Antibody Fv design against an acyl carrier protein

The site on this acyl carrier protein from Marinoscillum sp. mixes acidic side chains with exposed hydrophobic ones across its helices and loops. A binder has to cover the nonpolar surface while leaving the nearby carboxylates either solvated or paired. All structures and outcomes here come from computational prediction, and none is measured.

Target sequence: MITTAEIESLIKEMISKETGIRLTDMSSQSSFHQLGLDSVNSLFLLGDLEDALNLDIDPLSLYDNPTIESFSAYINDLQNARI

Starting Fv: VH: QVQLPESGPRLVKPSETLSLTCSVSGESISRGRTKWTWIRQHPGKGLEWIGNIKSSGRTKYSPSLKTRLTISIDTSKNQFYLRLNSATAADTAVYYCARRALIYHPDTGRRTVEAVWGQGTTVTVSS VL: DIVMTQSPLSLPVTPGEPASISCRSSQSLYVINGINLLDWYLQKPGQSPQLLIYLASHRASGVPDRFSGSGSGTYFTLKISRVEAEDVGVYYCMQLLRTPPTFGQGTKVEIK

The predicted pose of the binder on its target:
Amino acid sequence: MITTAEIESLIKEMISKETGIRLTDMSSQSSFHQLGLDSVNSLFLLGDLEDALNLDIDPLSLYDNPTIESFSAYINDLQNARI
Amino acid sequence: QVQLPESGPRLVKPSETLSLTCSVSGESISRGRTKWTWIRQHPGKGLEWIGNIKSSGRTKYSPSLKTRLTISIDTSKNQFYLRLNSATAADTAVYYCARRALIYHPDTGRRTVEAVWGQGTTVTVSS
Amino acid sequence: DIVMTQSPLSLPVTPGEPASISCRSSQSLYVINGINLLDWYLQKPGQSPQLLIYLASHRASGVPDRFSGSGSGTYFTLKISRVEAEDVGVYYCMQLLRTPPTFGQGTKVEIK
């Protein structure tokens, strides 16, 4: 299991790899919409997180948790089986 | 180039276990971003999703079949399997294995969803 | 389970004419950033299904541009701008938002 801060770093790295956006241009309060994730890039993010963390991630969780920080907190809760 | 032939007994007696193998060729079953899937088609009817497995061994099952259903994977044989216990006539169908994957194309930088289905195998549950 | 309802169930066509198939879901399939978790498949006679459209509007590799998908939320459309004889078969929509993924009943397209 990894911390919420580690999950945020992982998500930022994955987005940077997928889009080319620099890590310095992202904050925990950045939204996936503001970062310009399209439908296919969003699927890649979810797939990469599921594989890296061995989780099932509800695709609607991006809607409910649209920022890096809110989504990372949700993923941390999911790891803890609290959802 | 990816091919997914299904194999296994074509006749199963009621109450026995329906067992099928999907043999994957043209790529490694250990590939990430891939769901290795079983789907069936009942005679003269539409399609029904059964379940899937990732190379990690993580599964999802149709709730209607879950209590009878096991999907497993053997990465050393490049195969995944369907096991459906307590077969009834309602399990008579054409069974497909399929793979839906997220594909990155390094030559163009494009990202796509791709699906490949096996040829299908008919399984009849009858005494 | 999310129920997928296709219309029409049978669609006789003349080659060269446009065709349109609709698919309605019992729940919204919209996620975020234009994502609708809906695929379209074609099962040609005697063949396995093949992917035509993913995420409601993206054509799969090798699919001719006469096929297009559109829609969002609960209502989706597959259009064929000019039907060819090779387009006959059964078309299915499939939702991938909730387990179990579910298919529409199918629309049989055939030459009249």

Numbering runs sequentially along each chain. Antibody residues are marked heavy or light, and all others belong to the target. At the start, heavy CDR-H1 and CDR-H2 face the acidic stretch from D48 to D56, CDR-H3 lies over L43 and F44, and the light chain covers the regions around S39 and P59.

Round 1. Heavy T34I and light R98Q together underperform the starting design in silico, so it remains the parent. Heavy T34 in CDR-H1 has no consistent target contact, while light R98 in CDR-L3 forms a salt bridge with D58. The variant cannot be placed reliably on the target. Losing the charge pair is a plausible cost, but the two changes are not separated.

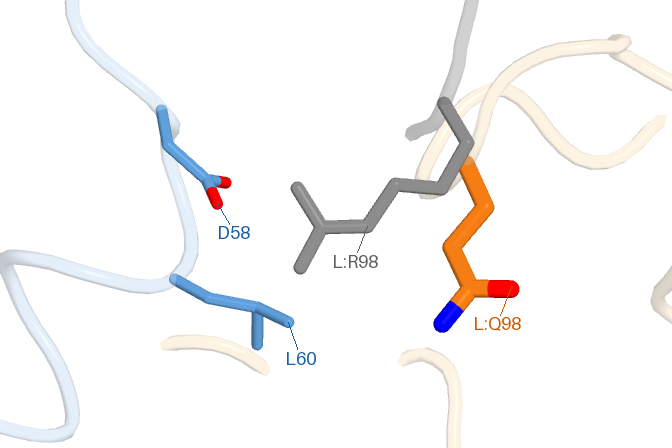
Light R98Q near D58 and L60, with the old side chain in gray, the new one in orange and target residues in blue. Only one of the repeated predictions is pictured each time, with dashes for its possible hydrogen bonds; the text follows the consensus of the predictions, so the two can differ.

Round 2. Light I32F, in CDR-L1, leaves predicted affinity about level and is not kept. The isoleucine rests against L62, and the larger ring also reaches S42 and Y63. Meanwhile light N33 loses its packing with L37, and light L55 with S39, which may cancel the gain.

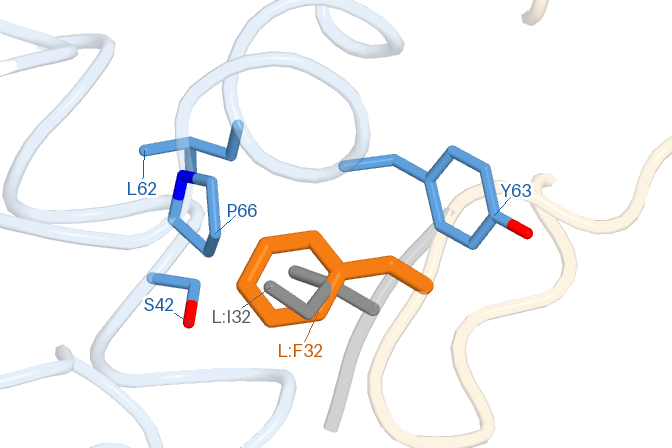
Light I32F with target S42, L62, Y63 and P66.

Round 3. With heavy G32L, the design is expected to be a stronger binder and becomes the parent. This CDR-H1 glycine only grazes D51, whereas leucine packs against it. The added side chain probably fills open space beside the helix.

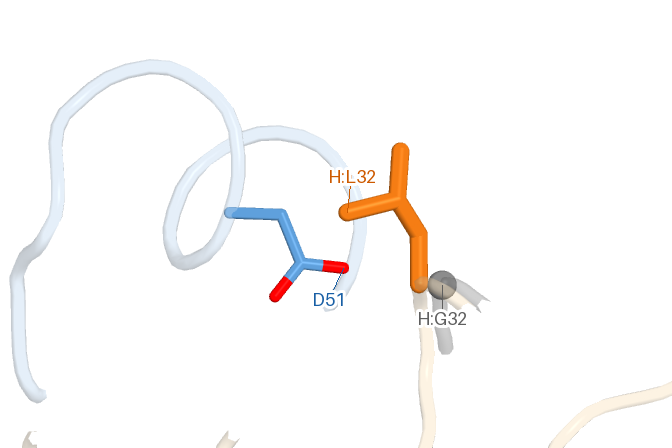
Heavy G32L beside target D51.

Round 4. Heavy R111I, in CDR-H3, is predicted to diminish binding and is dropped. Arginine lies against E18 and F44 and pairs its charge with E18. Isoleucine keeps F44 and adds V40 and N41, but gives up E18. Some packing appears elsewhere, while hydrogen bonds from heavy S56 to N54 and light N33 to S39 disappear. The new nonpolar contact seems not to repay the polar losses.

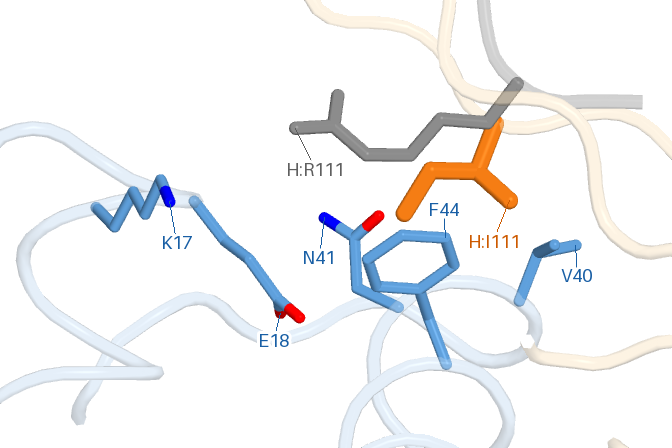
Heavy R111I among target E18, V40, N41 and F44.

Round 5. Heavy Y104V and heavy P106E enter CDR-H3 together, and predicted affinity rises. Both pass into the parent. Valine settles against F44, which tyrosine only brushed, while heavy position 106 makes no lasting contact before or after. The salt bridge to D56 also shifts from heavy K60 to heavy R58. A compact side chain may fit F44 better, though neither change can be credited alone.

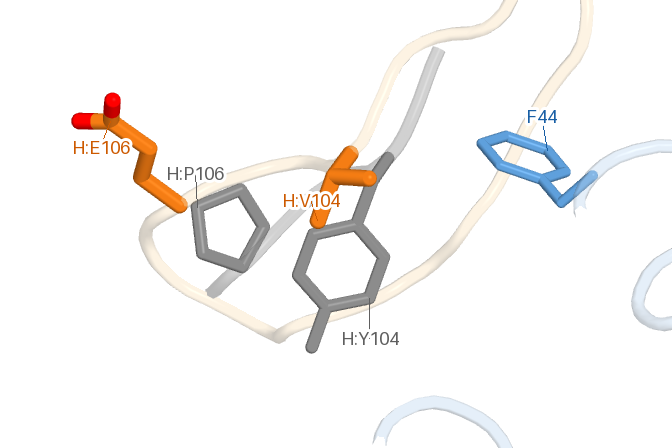
Heavy Y104V and heavy P106E with target F44.

Round 6. Heavy S56N performs much like the parent in silico and is set aside. Serine and asparagine both hydrogen-bond to N54 from CDR-H2, so they appear to do the same job. Heavy R58 also comes close to the similarly charged R82.

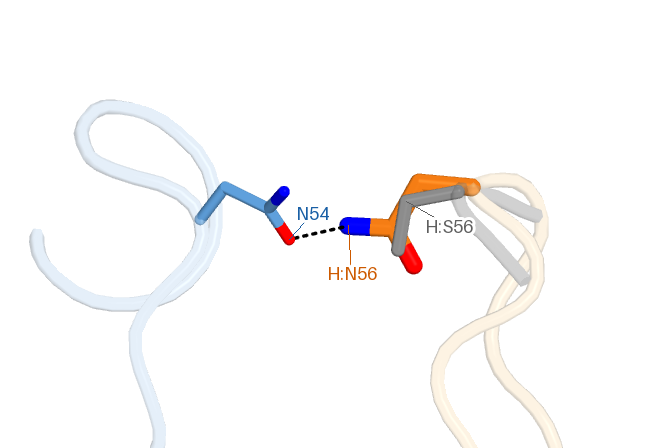
Heavy S56N next to target N54.

Round 7. After heavy K54R and heavy I103V, predicted affinity is essentially unchanged, and the parent stays. In CDR-H2, lysine forms salt bridges with E50 and D51. Arginine pairs with D51 and D56 and hydrogen-bonds to the backbone of E50 and L55, apparently an even trade. At heavy position 103 in CDR-H3, either side chain merely skims F44.

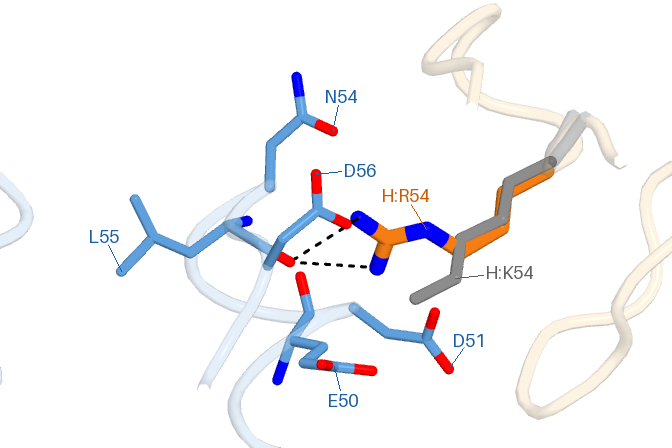
Heavy K54R with target E50, D51, L55 and D56.

Round 8. Combining heavy I103T with heavy R111A gives a design expected to be a much weaker binder, and it is discarded. In the parent, heavy I103 hardly meets F44, while heavy R111 lies against both E18 and F44. No dependable arrangement emerges for the variant. Truncating the arginine is the likelier cause given round 4, but the threonine may contribute.

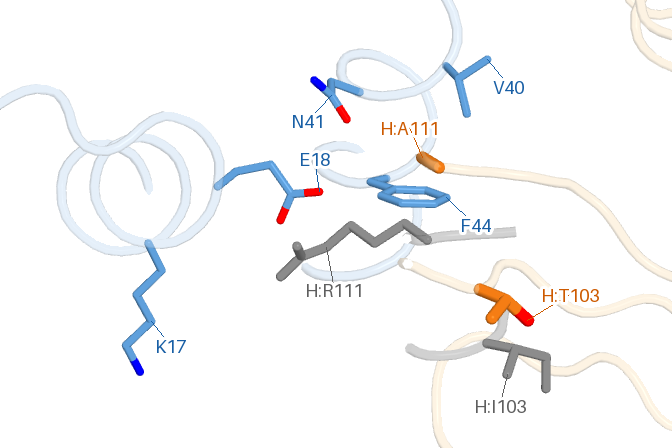
Heavy R111A and heavy I103T near target E18, V40 and F44.

Round 9. Heavy L32F underperforms in silico, so leucine is retained. Its packing against D51 dwindles to a glancing touch with phenylalanine, although light N33 gains a hydrogen bond to S42. Taken with round 3, this suggests that a branched aliphatic group fits here better than either glycine or a flat ring.

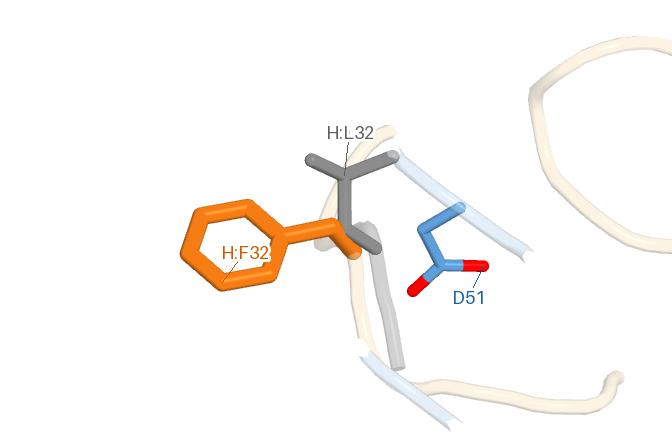
Heavy L32F beside target D51.

Round 10. With heavy R111Y and light I35N, predicted affinity falls sharply, and neither is kept. Tyrosine contacts and hydrogen-bonds to E18 but lacks the arginine's charge and its contact with F44. In CDR-L1, isoleucine sits against S39 and S42, whereas asparagine hydrogen-bonds to S39 and touches S39 and L43. Heavy S56 also lets go of N54, heavy L102 of L43, and light N33 of its packing with L37. The new hydrogen bonds apparently fail to compensate, and either change could be responsible.

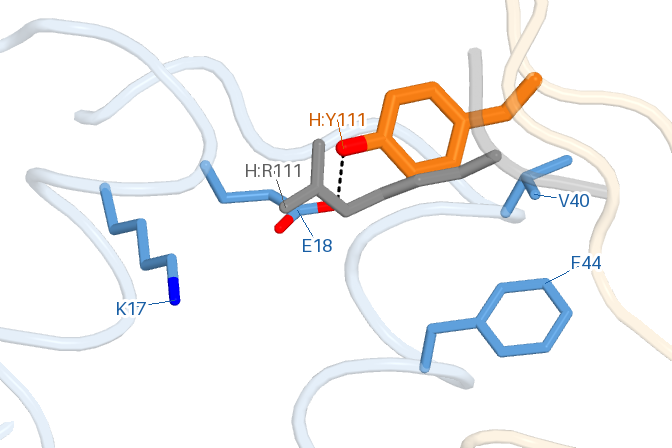
Heavy R111Y with target K17, E18, V40 and F44.

Round 11. Heavy K60E, in CDR-H2, is predicted to diminish binding, and the parent stands. Lysine rests against D56, so glutamate puts one carboxylate near another. Repulsion is the simplest explanation.

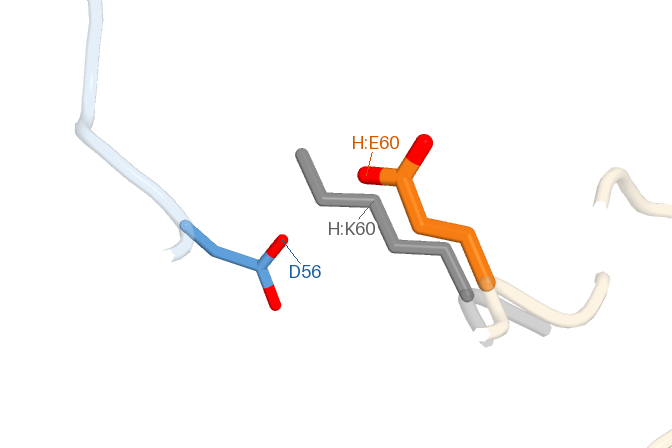
Heavy K60E next to target D56.

Round 12. Light I35M outperforms the parent in silico and is carried forward. Methionine preserves the contacts with S39 and S42 and extends to L43. Asparagine also reached L43 in round 10, so the benefit may lie in meeting that leucine with a flexible, nonpolar chain. The gain comes despite heavy R58 approaching the positive R82.

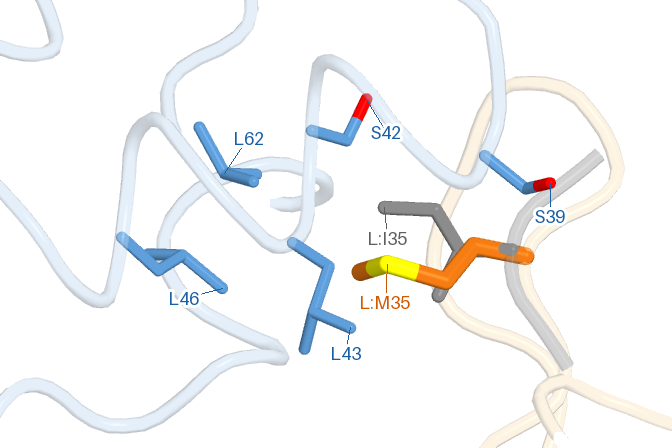
Light I35M among target S39, S42, L43, L46 and L62.

Round 13. When heavy T112I accompanies light V31Y, predicted affinity falls steeply, and both are dropped. Heavy position 112 in CDR-H3 only grazes F44 either way. In CDR-L1, valine covers P59 and L60, while tyrosine keeps P59 and trades L60 for S42 and L46. Light I32 loses Y63, and light N33 loses its L37 packing and S39 backbone bond, though light Y30 picks up Y63 and heavy R111 pairs with E18. The bulky ring may displace the loop, but it is not tested alone.

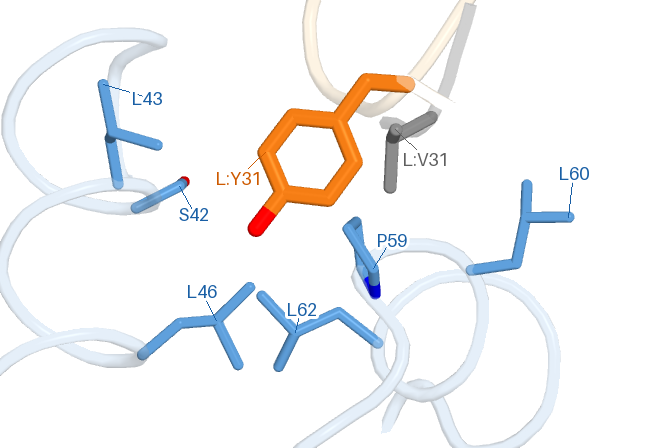
Light V31Y with target S42, L46, P59 and L60.

Round 14. The heavy R111S variant is expected to be a weaker binder and is not adopted. Serine still touches F44 and hydrogen-bonds to E18, where arginine packed against both. Keeping the same partners seems insufficient without the long side chain or its positive charge.

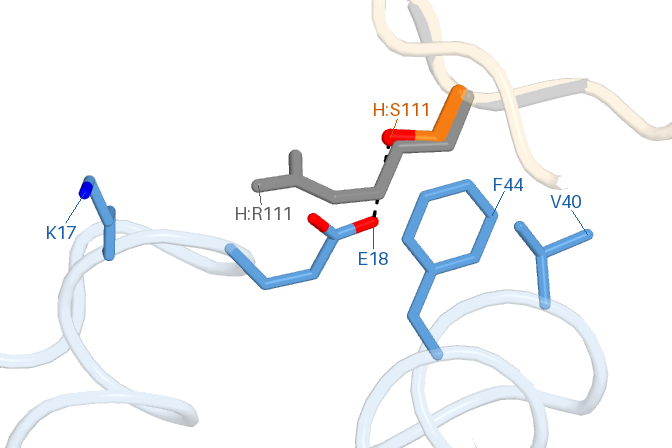
Heavy R111S near target K17, E18, V40 and F44.

Round 15. Light N33L, in CDR-L1, makes no appreciable difference to predicted affinity, so asparagine stays. Leucine gives up the hydrogen bond to the L37 backbone, retains packing with L37 and D38, and adds F32 and H33. The main-chain bond to S39 survives, and heavy R111 gains a salt bridge with E18. These gains may roughly balance the lost hydrogen bond.

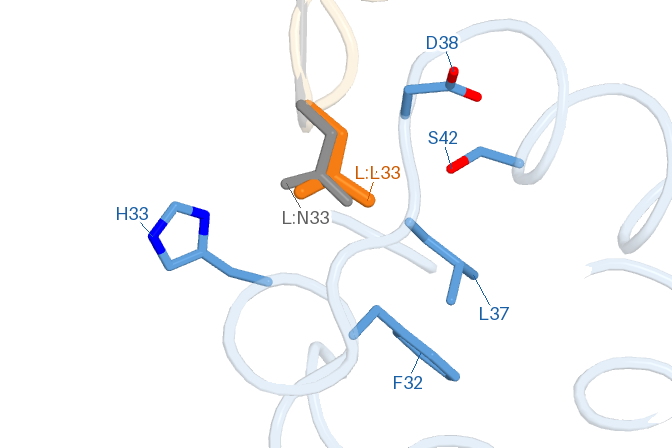
Light N33L with target F32, H33, L37 and D38.

Round 16. Light L55Y, in CDR-L2, underperforms by a wide margin in silico and is rejected. Leucine fits against S39, V40 and L43, but tyrosine keeps only V40 and L43. Light N33 and light M35 add packing nearby, while heavy R33 loses F44, heavy L102 loses L43 and light I32 loses Y63. Losses on both chains suggest that the larger ring disturbs how the whole Fv sits.

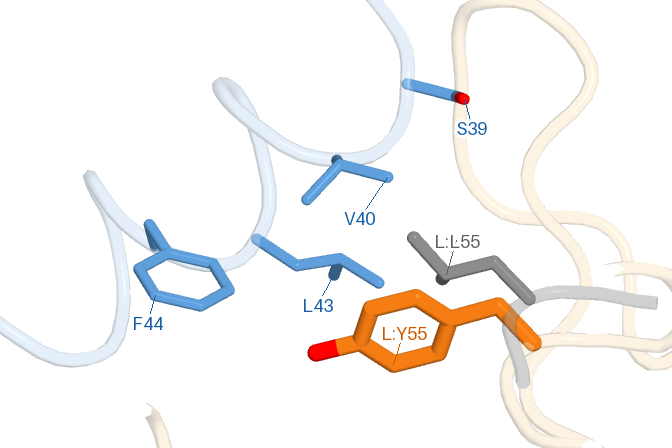
Light L55Y among target S39, V40, L43 and F44.

The best design is the parent from round 12, carrying heavy G32L, heavy Y104V, heavy P106E and light I35M. It is expected to be a much stronger binder than the starting Fv, and its interface is modelled with confidence.

Final Fv: VH: QVQLPESGPRLVKPSETLSLTCSVSGESISRLRTKWTWIRQHPGKGLEWIGNIKSSGRTKYSPSLKTRLTISIDTSKNQFYLRLNSATAADTAVYYCARRALIVHEDTGRRTVEAVWGQGTTVTVSS VL: DIVMTQSPLSLPVTPGEPASISCRSSQSLYVINGMNLLDWYLQKPGQSPQLLIYLASHRASGVPDRFSGSGSGTYFTLKISRVEAEDVGVYYCMQLLRTPPTFGQGTKVEIK

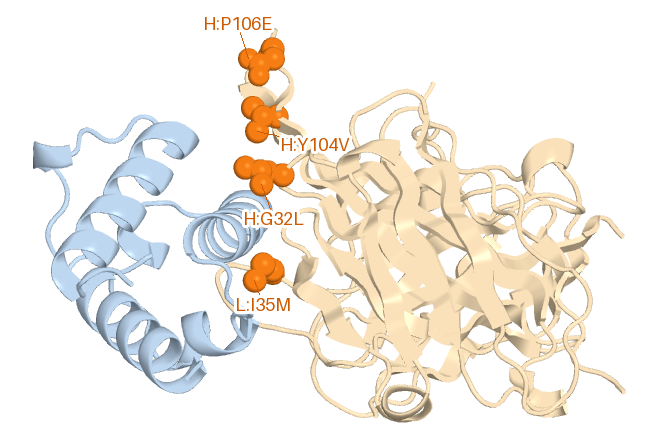
The final complex, with the target in pale blue, the binder in pale orange and side chains that differ from the start as orange spheres.

Against this target, the predictions favor positive side chains facing the acids: heavy R33 at D48, heavy K54 at E50 and D51, heavy R58 and heavy K60 at D56, and light R98 at D58. Arginine appears tolerated at heavy position 54. Heavy R111 spans E18 and F44, and every design that replaces it underperforms in silico.

For packing, they favor nonpolar side chains without rings: heavy L32 against D51, heavy L102 and heavy V104 over the L43 and F44 patch, light M35 and light L55 around S39 and L43, and light V31 and light L97 on P59 and L60. They disfavor a negative charge beside D56 and the aromatic replacements tried at heavy position 32, light position 55 and possibly light position 31. Extra contact at one residue tends to bring no predicted benefit when its neighbours lose their own.